# Antibody variants against a MaoC-like domain protein

The target was a MaoC-like domain-containing protein from Solirubrobacterales, possibly a single domain of it. Its modelled binding site spanned helices and neighbouring loops.

Target sequence: MAHGPGRPGMTDRRFPGISDVVTQESINAYAELSGDYNPLHVDLEIAAASEFGGTIAHGPISFQSLFRSLTEGLDVEALPAGSSVSVTYRAPVRPGDAVTARIVRPADESAADGALAASCVNQDGVTVLSGSVLLPPA

Starting antibody Fv: VH: QVQLQQSGPRLVRPSQTLSLTCAISGDSMSESRAADNWIRQSPSRGLEWLGYTTTGNPGNNDYAVSVKSRITVNPDTSRNQFTLQLNSVTPEDTALYYCARYTKDDFRDYWGQGTLVTVSS VL: QSALTQPASVSGSPGQSITISCTGTSSDFIRISVVSWYQQHPDKAPKVLLYYVNKGHSGVSSRFSGSKSGNTASLTISGLQAEDQADYHCSSFGRTNQRVFGGGTKLTVL

A model of the two together, with the target as the first chain:
């Protein structure tokens, strides 16, 4: 039975899912690397008093699995010139969360060659990051 | 204007439960975001953080590893107070106990007057 | 033994500047950049003077300043006054992400 247009996106086999567990220790390390010591990331008492009830990871930690999935799938150390990645933060990432990248081919067949849909999900299936990737022609 | 007033016993026998209360005036637990802490001080260990409670969303508690099996900190927003319960005390729990409120907005802390608790037969 | 090391005592004369150090080990000290300083007068509760190295709330005198270098934070009190005579504690978050205090430094104003 043939499928009609508009099928849901499929996992791109070049880019297997990569999962990372976020820890307070890795959050603290990123604060030192970036110089971003916002108390919501590193002050357990302030963060506990916040609407988050605990510390949350910096944005770039949230999509590390995405960048690793892309670079390992392309067998490169950095994305090719002309690549673009556009992401939207959907939910906080907390110490103890496992963040897994998922990269799919868009269901829309009019999408440009090299266009990919991306997301990162936590251990509960919650999308923490969503976005798009455009890779240049080979 | 925020004030914390402590109450509770000053002498507790070994193996019993130490219970202290901290009443807050000049600020509201149900309408403000804060971490409400217990800290103790002794000559041998200095200042030692014990744990906190929050009433935010989500509400949260955390406790120092050294006392985690024996401690509970409970908020009571209807009375605008929070309590320390430390079970199975020994003479090593003898200390000056403080409650402290730490808020995000001004990074001020507010401390109670302290309660010297002696654990002795 | 505290995970944050402070000198047991320091002294200075009125009008001088003094500095109190707070040194952590890498295993017992999350980040020097989130160090706080507390002042404690005799028979009183501590109160925060500085947080995150060098930030103070509006009621704290500008005579109190903080700095960091390597694994050491420092509290400097300039224009020393008699009322500065107190115990000073540094604090940060340890390896288990729980608040840790230094052993304290007694400041004597001569």
């Amino acid at each position: 039975m043939a499928h009609g247009p508009g099928r849901p996106g499929m996992t791109d086999r070049r880019f297997p899912g990569i999962s990372d567990v976020v820890t307070q220790e890795s959050i603290n390390a990123y604060a030192e690397l970036s110089g971003d010591y916002n108390p919501l990331h590193v002050d357990l008492e302030i963060a506990a008093a916040s609407e988050f009830g605990g510390t949350i990871a910096h944005g770039p930690i949230s999509f590390q699995s995405l960048f690793r999935s892309l670079t390992e799938g392309l067998d490169v150390e950095a994305l090719p010139a002309g690549s673009s990645v556009s992401v939207t933060y959907r939910a906080p990432v907390r110490p103890g969360d496992a963040v897994t990248a998922r990269i799919v081919r868009p269901a829309d067949e009019s999408a440009a060659d090299g266009a990919l849909a991306a997301s990162c999900v936590n251990q509960d299936g919650v999308t923490v990051l969503s976005g798009s990737v455009l890779l240049p022609p080979a | 204007q925020v004030q914390l007033q402590q109450s509770g016993p000053r002498l507790v026998r070994p193996s019993q439960t130490l219970s202290l209360t901290c009443a807050i005036s000049g600020d509201s637990m149900s309408e403000s975001r804060a971490a409400d802490n217990w800290i103790r001080q002794s000559p041998s260990r200095g200042l030692e953080w014990l744990g906190y409670t929050t009433t935010g969303n989500p509400g949260n508690n955390d406790y120092a590893v050294s006392v985690k099996s024996r401690i509970t900190v409970n908020p009571d927003t209807s009375r605008n107070q929070f309590t320390l319960q430390l079970n199975s005390v020994t003479p090593e729990d003898t200390a000056l106990y403080y409650c402290a409120r730490y808020t995000k907005d001004d990074f001020r802390d507010y401390w109670g007057q302290g309660t010297l608790v002696t654990v002795s037969s | 033994q505290s995970a944050l090391t402070q000198p047991a005592s320091v002294s200075g004369s009125p009008g001088q500047s003094i500095t109190i150090s707070c040194t952590g080990t890498s295993s017992d000290f999350i980040r020097i950049s989130v160090v706080s300083w507390y002042q404690q007068h005799p028979d009183k509760a501590p109160k925060v003077l500085l947080y995150y190295v060098n930030k103070g709330h509006s009621g704290v005198s500008s005579r109190f300043s903080g700095s960091k270098s390597g694994n050491t934070a420092s509290l400097t009190i300039s224009g020393l006054q008699a009322e500065d005579q107190a115990d000073y504690h540094c604090s940060s978050f340890g390896r288990t992400n729980q608040r840790v205090f230094g052993g304290g430094t007694k400041l004597t104003v001569l």

Residues are numbered sequentially along each chain, not by an antibody convention. All structures and changes in binding described here were predicted, not measured.

## Trial 1: heavy-chain A35W and light-chain N97L

Heavy-chain A35W with light-chain N97L gave a far poorer predicted binder than the start. Heavy-chain Ala35 in CDR-H1 had rested against target Glu45, and light-chain Asn97 in CDR-L3 against target Gln24 and Leu44. The variant could not be placed reliably. Crowding by tryptophan or loss of the polar amide may have been responsible, but the pair did not separate these effects.

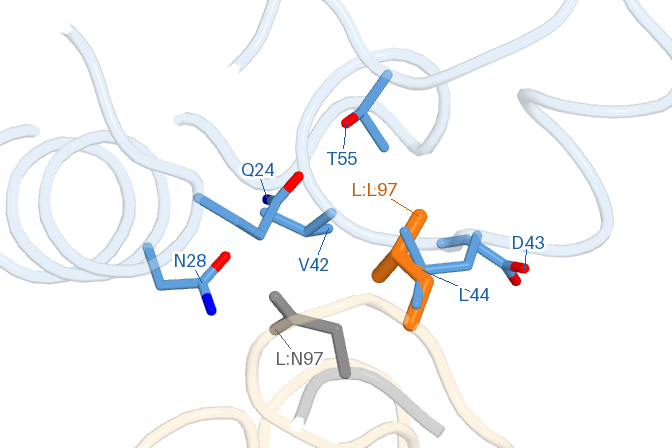
Light-chain N97L near target Gln24, Asn28 and Leu44, with the old side chain gray, the new one orange and target residues blue. These views use one predicted model apiece and draw its polar contacts as dashes; the description keeps to bonds found in a majority of the models.

## Trial 2: heavy-chain T54F

With heavy-chain T54F, computed binding fell sharply. The CDR-H2 threonine had sat against target Ala48, and no dependable arrangement emerged with phenylalanine. A close approach to alanine probably left little room for an aromatic ring.

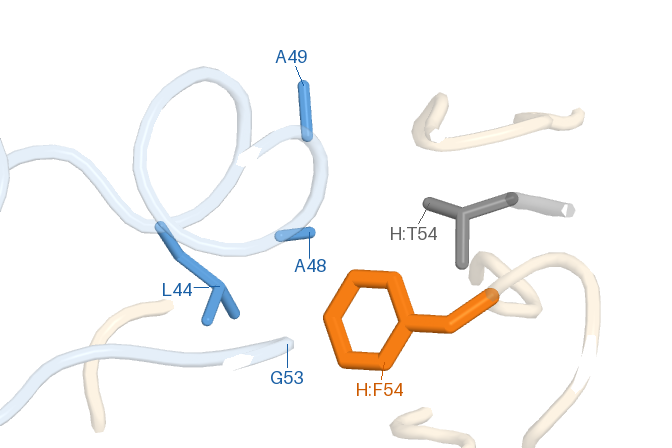
Heavy-chain T54F with target Leu44, Ala48, Ala49 and Gly53.

## Trial 3: heavy-chain A34W and light-chain Y52H

Combining heavy-chain A34W and light-chain Y52H lowered computed binding. Heavy-chain Ala34 in CDR-H1 had only grazed target Ala49, whereas light-chain Tyr52 in CDR-L2 had lain against target Pro39 and Asp43, hydrogen bonding to the latter. The new contacts were uncertain, and neither replacement could be blamed individually.

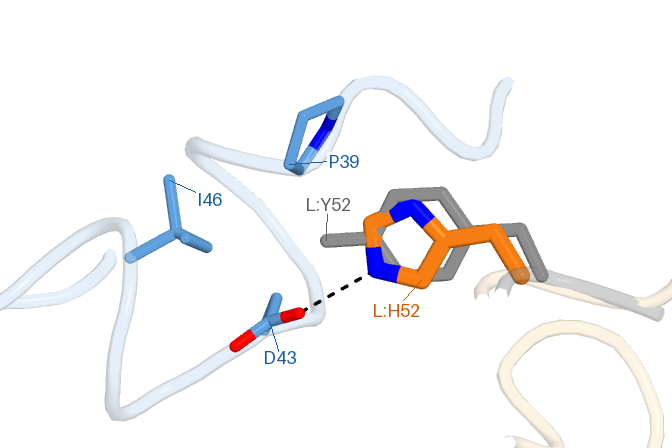
Light-chain Y52H with target Pro39, Asp43 and Ile46.

## Trial 4: light-chain Y52M

Light-chain Y52M made a poorer predicted binder, whose position on the target was unresolved. Methionine lacks both the ring that had met target Pro39 and a hydroxyl to offer target Asp43, suggesting that tyrosine's mixed character suited this patch.

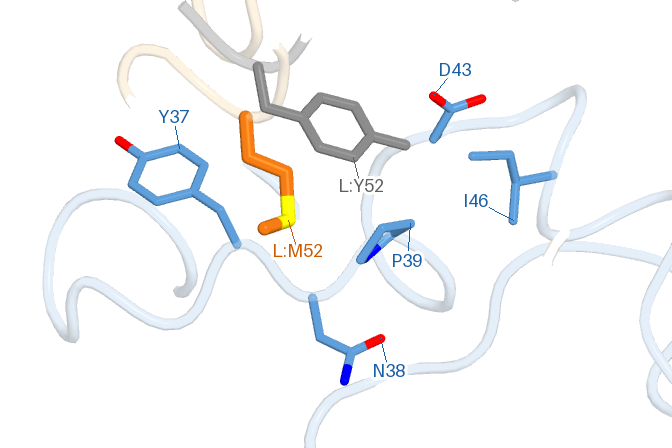
Light-chain Y52M near target Tyr37, Pro39 and Asp43.

## Trial 5: heavy-chain A35V

Computed binding went down with heavy-chain A35V. Alanine had presented just a methyl group to target Glu45, and the valine variant yielded no trustworthy complex. Together with the tryptophan in trial 1, this suggested a space too tight for larger side chains.

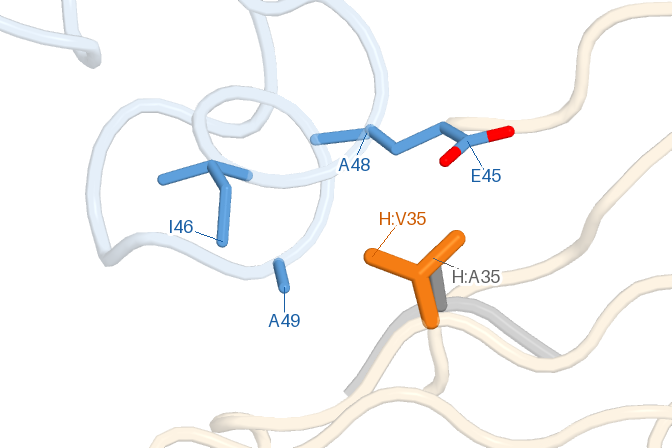
Heavy-chain A35V, overlaid on the earlier complex, near target Glu45 and Ala48.

## Trial 6: heavy-chain R33M

The heavy-chain R33M variant was a much poorer predicted binder. The CDR-H1 arginine had run along target Ala49, Ser50 and Glu51 and hydrogen bonded to the Ser50 backbone. The variant's contacts could not be established, but methionine offers length without hydrogen-bond donors or positive charge, which plausibly explained the loss.

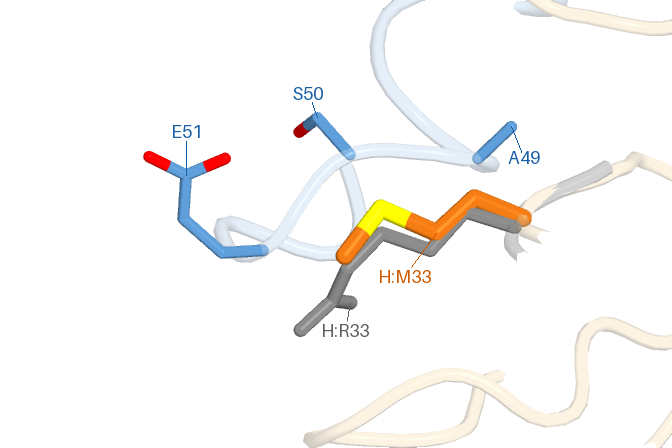
Heavy-chain R33M with target Ala49, Ser50 and Glu51.

## Trial 7: light-chain R31S

Light-chain R31S raised computed binding and displaced the start as the running best. The CDR-L1 arginine had contacted target Asn28 and Tyr37, while serine found no consistent partner. Heavy-chain Tyr102 also lost contact with target Ile46. These losses did not explain the gain, although the long arginine may have been awkward to accommodate.

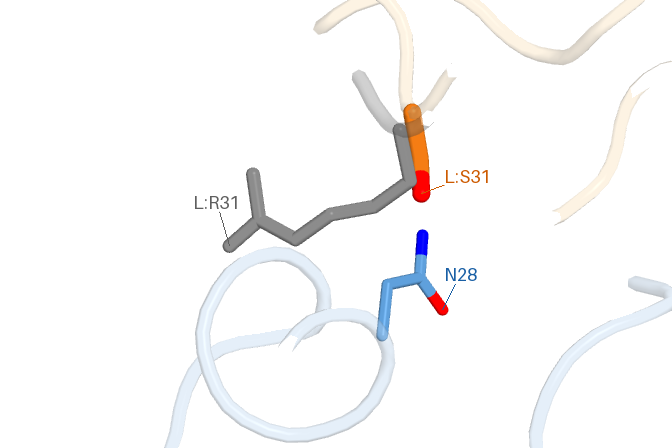
Light-chain R31S beside target Asn28, with the old binder overlaid on the new complex.

## Trial 8: light-chain V34L

Computed binding was essentially unchanged by light-chain V34L, which was not kept. In the running best, this CDR-L1 valine only brushed target Val42. The longer leucine reached target Tyr37 and Val42, but the added hydrophobic contact brought no evident benefit.

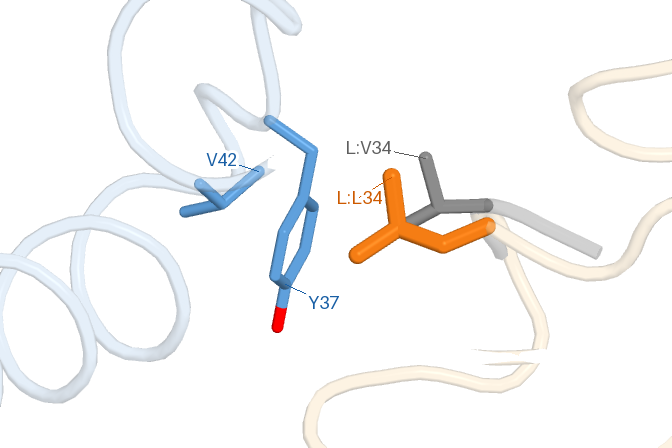
Light-chain V34L, shown as an overlay, with target Tyr37 and Val42.

## Trial 9: heavy-chain T54F

Heavy-chain T54F, now alongside light-chain Ser31, again produced a far poorer predicted binder. Threonine's contact with target Ala48 gave way to an ill-defined complex, reinforcing the inference that the ring did not fit.

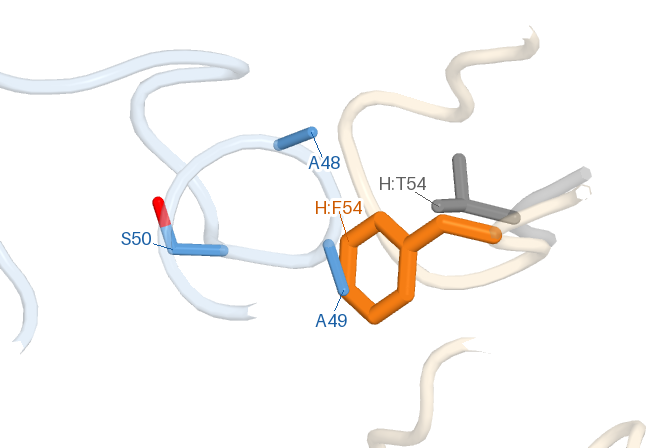
Heavy-chain T54F, overlaid on the earlier complex, with target Ala48, Ala49 and Ser50.

## Trial 10: heavy-chain N60L

After heavy-chain N60L, computed binding went down. The CDR-H2 asparagine had made marginal contact with target Gly53 in the running best, and leucine settled against that residue more fully. Glycine exposes mostly backbone, which may have suited an amide better than a hydrocarbon.

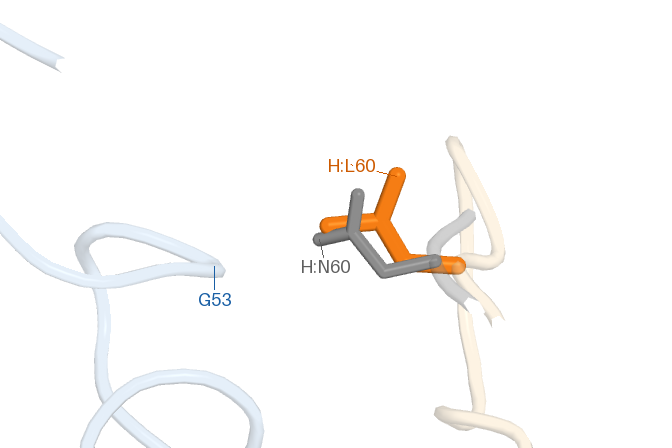
Heavy-chain N60L, shown as an overlay, beside target Gly53.

## Trial 11: heavy-chain N37R

Heavy-chain N37R gave a better predicted binder and was carried forward with light-chain Ser31. The CDR-H1 asparagine had scarcely reached target Glu45, whereas arginine formed a salt bridge with it. Supplying that carboxylate with a polar partner probably helped. Elsewhere, heavy-chain Trp49 met target Glu45, heavy-chain Asn57 hydrogen bonded to the target Ala48 backbone, and heavy-chain Tyr102 regained target Ile46.

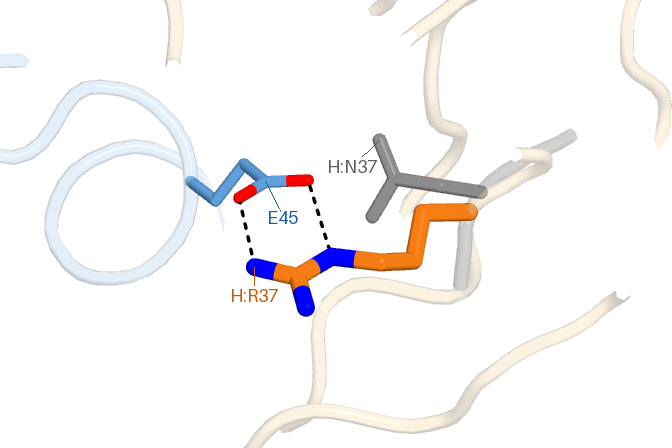
Heavy-chain N37R beside target Glu45.

## Trial 12: light-chain V34L

On the new running best, light-chain V34L lowered computed binding. Leucine kept valine's contact with target Tyr37 and added target Val42, and heavy-chain Arg37 gained packing against target Glu45. However, heavy-chain Arg33 and Asn60 lost hydrogen bonds to the target backbone at Ala49 and Ala48, respectively, and heavy-chain Phe107 left target Pro39. These distant losses may have outweighed the local gain.

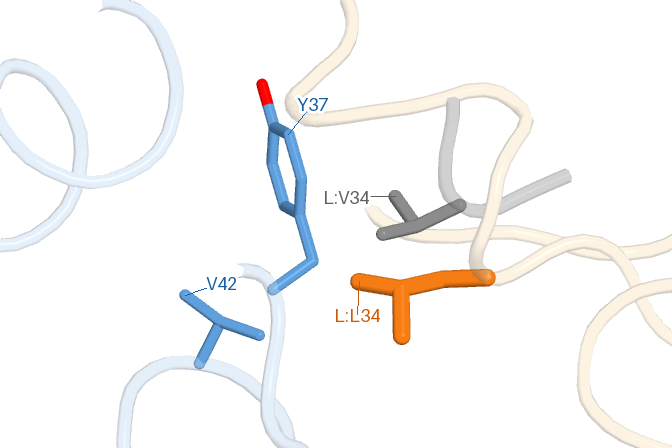
Light-chain V34L with target Tyr37 and Val42.

## Trial 13: light-chain V34L and F93I

Pairing light-chain V34L with F93I raised computed binding, and both entered the running best. Light-chain Leu34 lay against target Pro39 and Val42, where valine had met target Tyr37. In CDR-L3, isoleucine retained phenylalanine's contact with target Asp43.

New packing joined light-chain Ile30 to target Tyr37, heavy-chain Arg37 to target Glu45, and heavy-chain Tyr102 to target Ala49. Hydrogen bonds to the target backbone were lost from heavy-chain Arg33 (to Ala49) and Asn57 (to Ala48 and Ser50). Only F93I distinguished this variant from trial 12, so it helped in the presence of leucine, perhaps because removing the ring let the light chain settle differently. It was never tested alone.

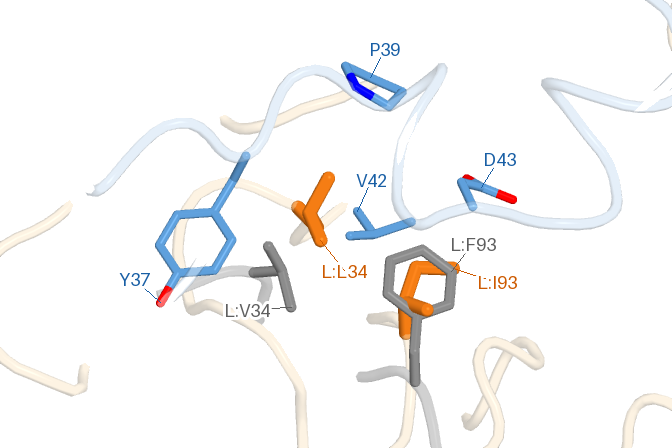
Light-chain V34L and F93I with target Tyr37, Pro39, Val42 and Asp43.

## Trial 14: heavy-chain R37N

The reversal heavy-chain R37N left computed binding about level, and arginine was retained. Asparagine hydrogen bonded to target Glu45 in place of arginine's packing and salt bridge. Heavy-chain Trp49 lost its hydrogen bond to that glutamate, and light-chain Arg99 its salt bridge to target Asp43. In this setting, a neutral partner that reached the carboxylate apparently sufficed.

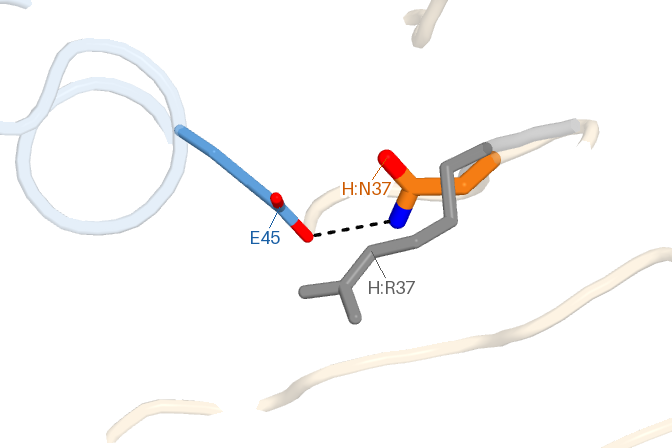
Heavy-chain R37N beside target Glu45.

## Trial 15: light-chain I30M and T96Y

Light-chain I30M with T96Y made no appreciable difference to computed binding, and neither was kept. In CDR-L1, methionine preserved isoleucine's contacts with target Asn28, Tyr37 and Val42, and its backbone gained a hydrogen bond to that tyrosine, which light-chain Leu34 now also touched. Light-chain Tyr96 in CDR-L3, like threonine before it, merely skimmed target Leu44. Largely conserved packing may account for the similar result.

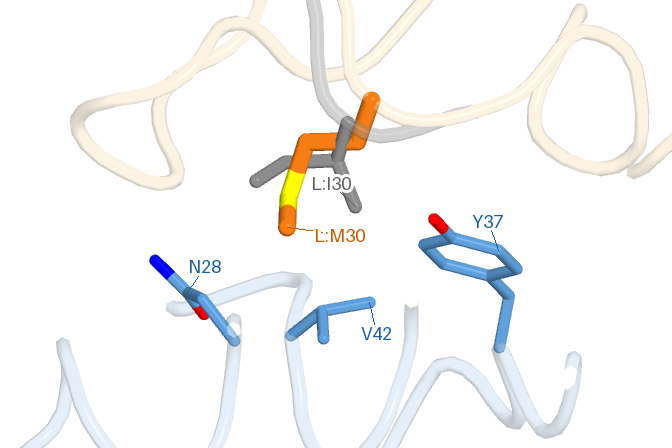
Light-chain I30M with target Asn28, Tyr37 and Val42.

## The overall best design

The design from trial 13 ranked highest, carrying heavy-chain N37R and light-chain R31S, V34L and F93I. It was a far better predicted binder than the start, with an interface modelled at moderate confidence.

Final sequence: VH: QVQLQQSGPRLVRPSQTLSLTCAISGDSMSESRAADRWIRQSPSRGLEWLGYTTTGNPGNNDYAVSVKSRITVNPDTSRNQFTLQLNSVTPEDTALYYCARYTKDDFRDYWGQGTLVTVSS VL: QSALTQPASVSGSPGQSITISCTGTSSDFISISLVSWYQQHPDKAPKVLLYYVNKGHSGVSSRFSGSKSGNTASLTISGLQAEDQADYHCSSIGRTNQRVFGGGTKLTVL

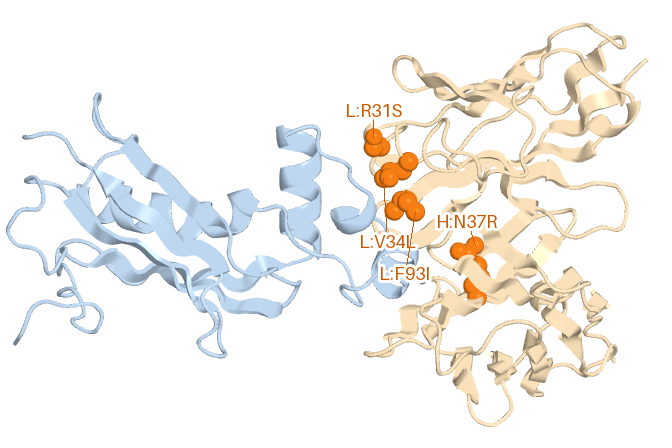
The whole final complex, with the target pale blue, the binder pale orange and side chains differing from the start as orange spheres.

## What the predictions favored

The modelled interface centred on two acidic target residues with polar or positive partners. Target Glu45 was met by heavy-chain Arg37 and Trp49, although asparagine served about as well as arginine in the final background. Target Asp43 was met by light-chain Tyr52 and Arg99. Alongside them, the predictions favored arginine at heavy-chain position 33, against target Ala49 to Glu51, and compact side chains at heavy-chain Ala35 and Thr54.

In the light chain, they favored serine over arginine at position 31 and tyrosine at 52. Leucine at 34, against target Pro39 and Val42, was favored only together with isoleucine at 93.

The replacements to avoid were added bulk at heavy-chain positions 35 and 54, and nonpolar substitutes for heavy-chain Arg33, heavy-chain Asn60 or light-chain Tyr52. Extra local contact alone did not reliably make a better predicted binder.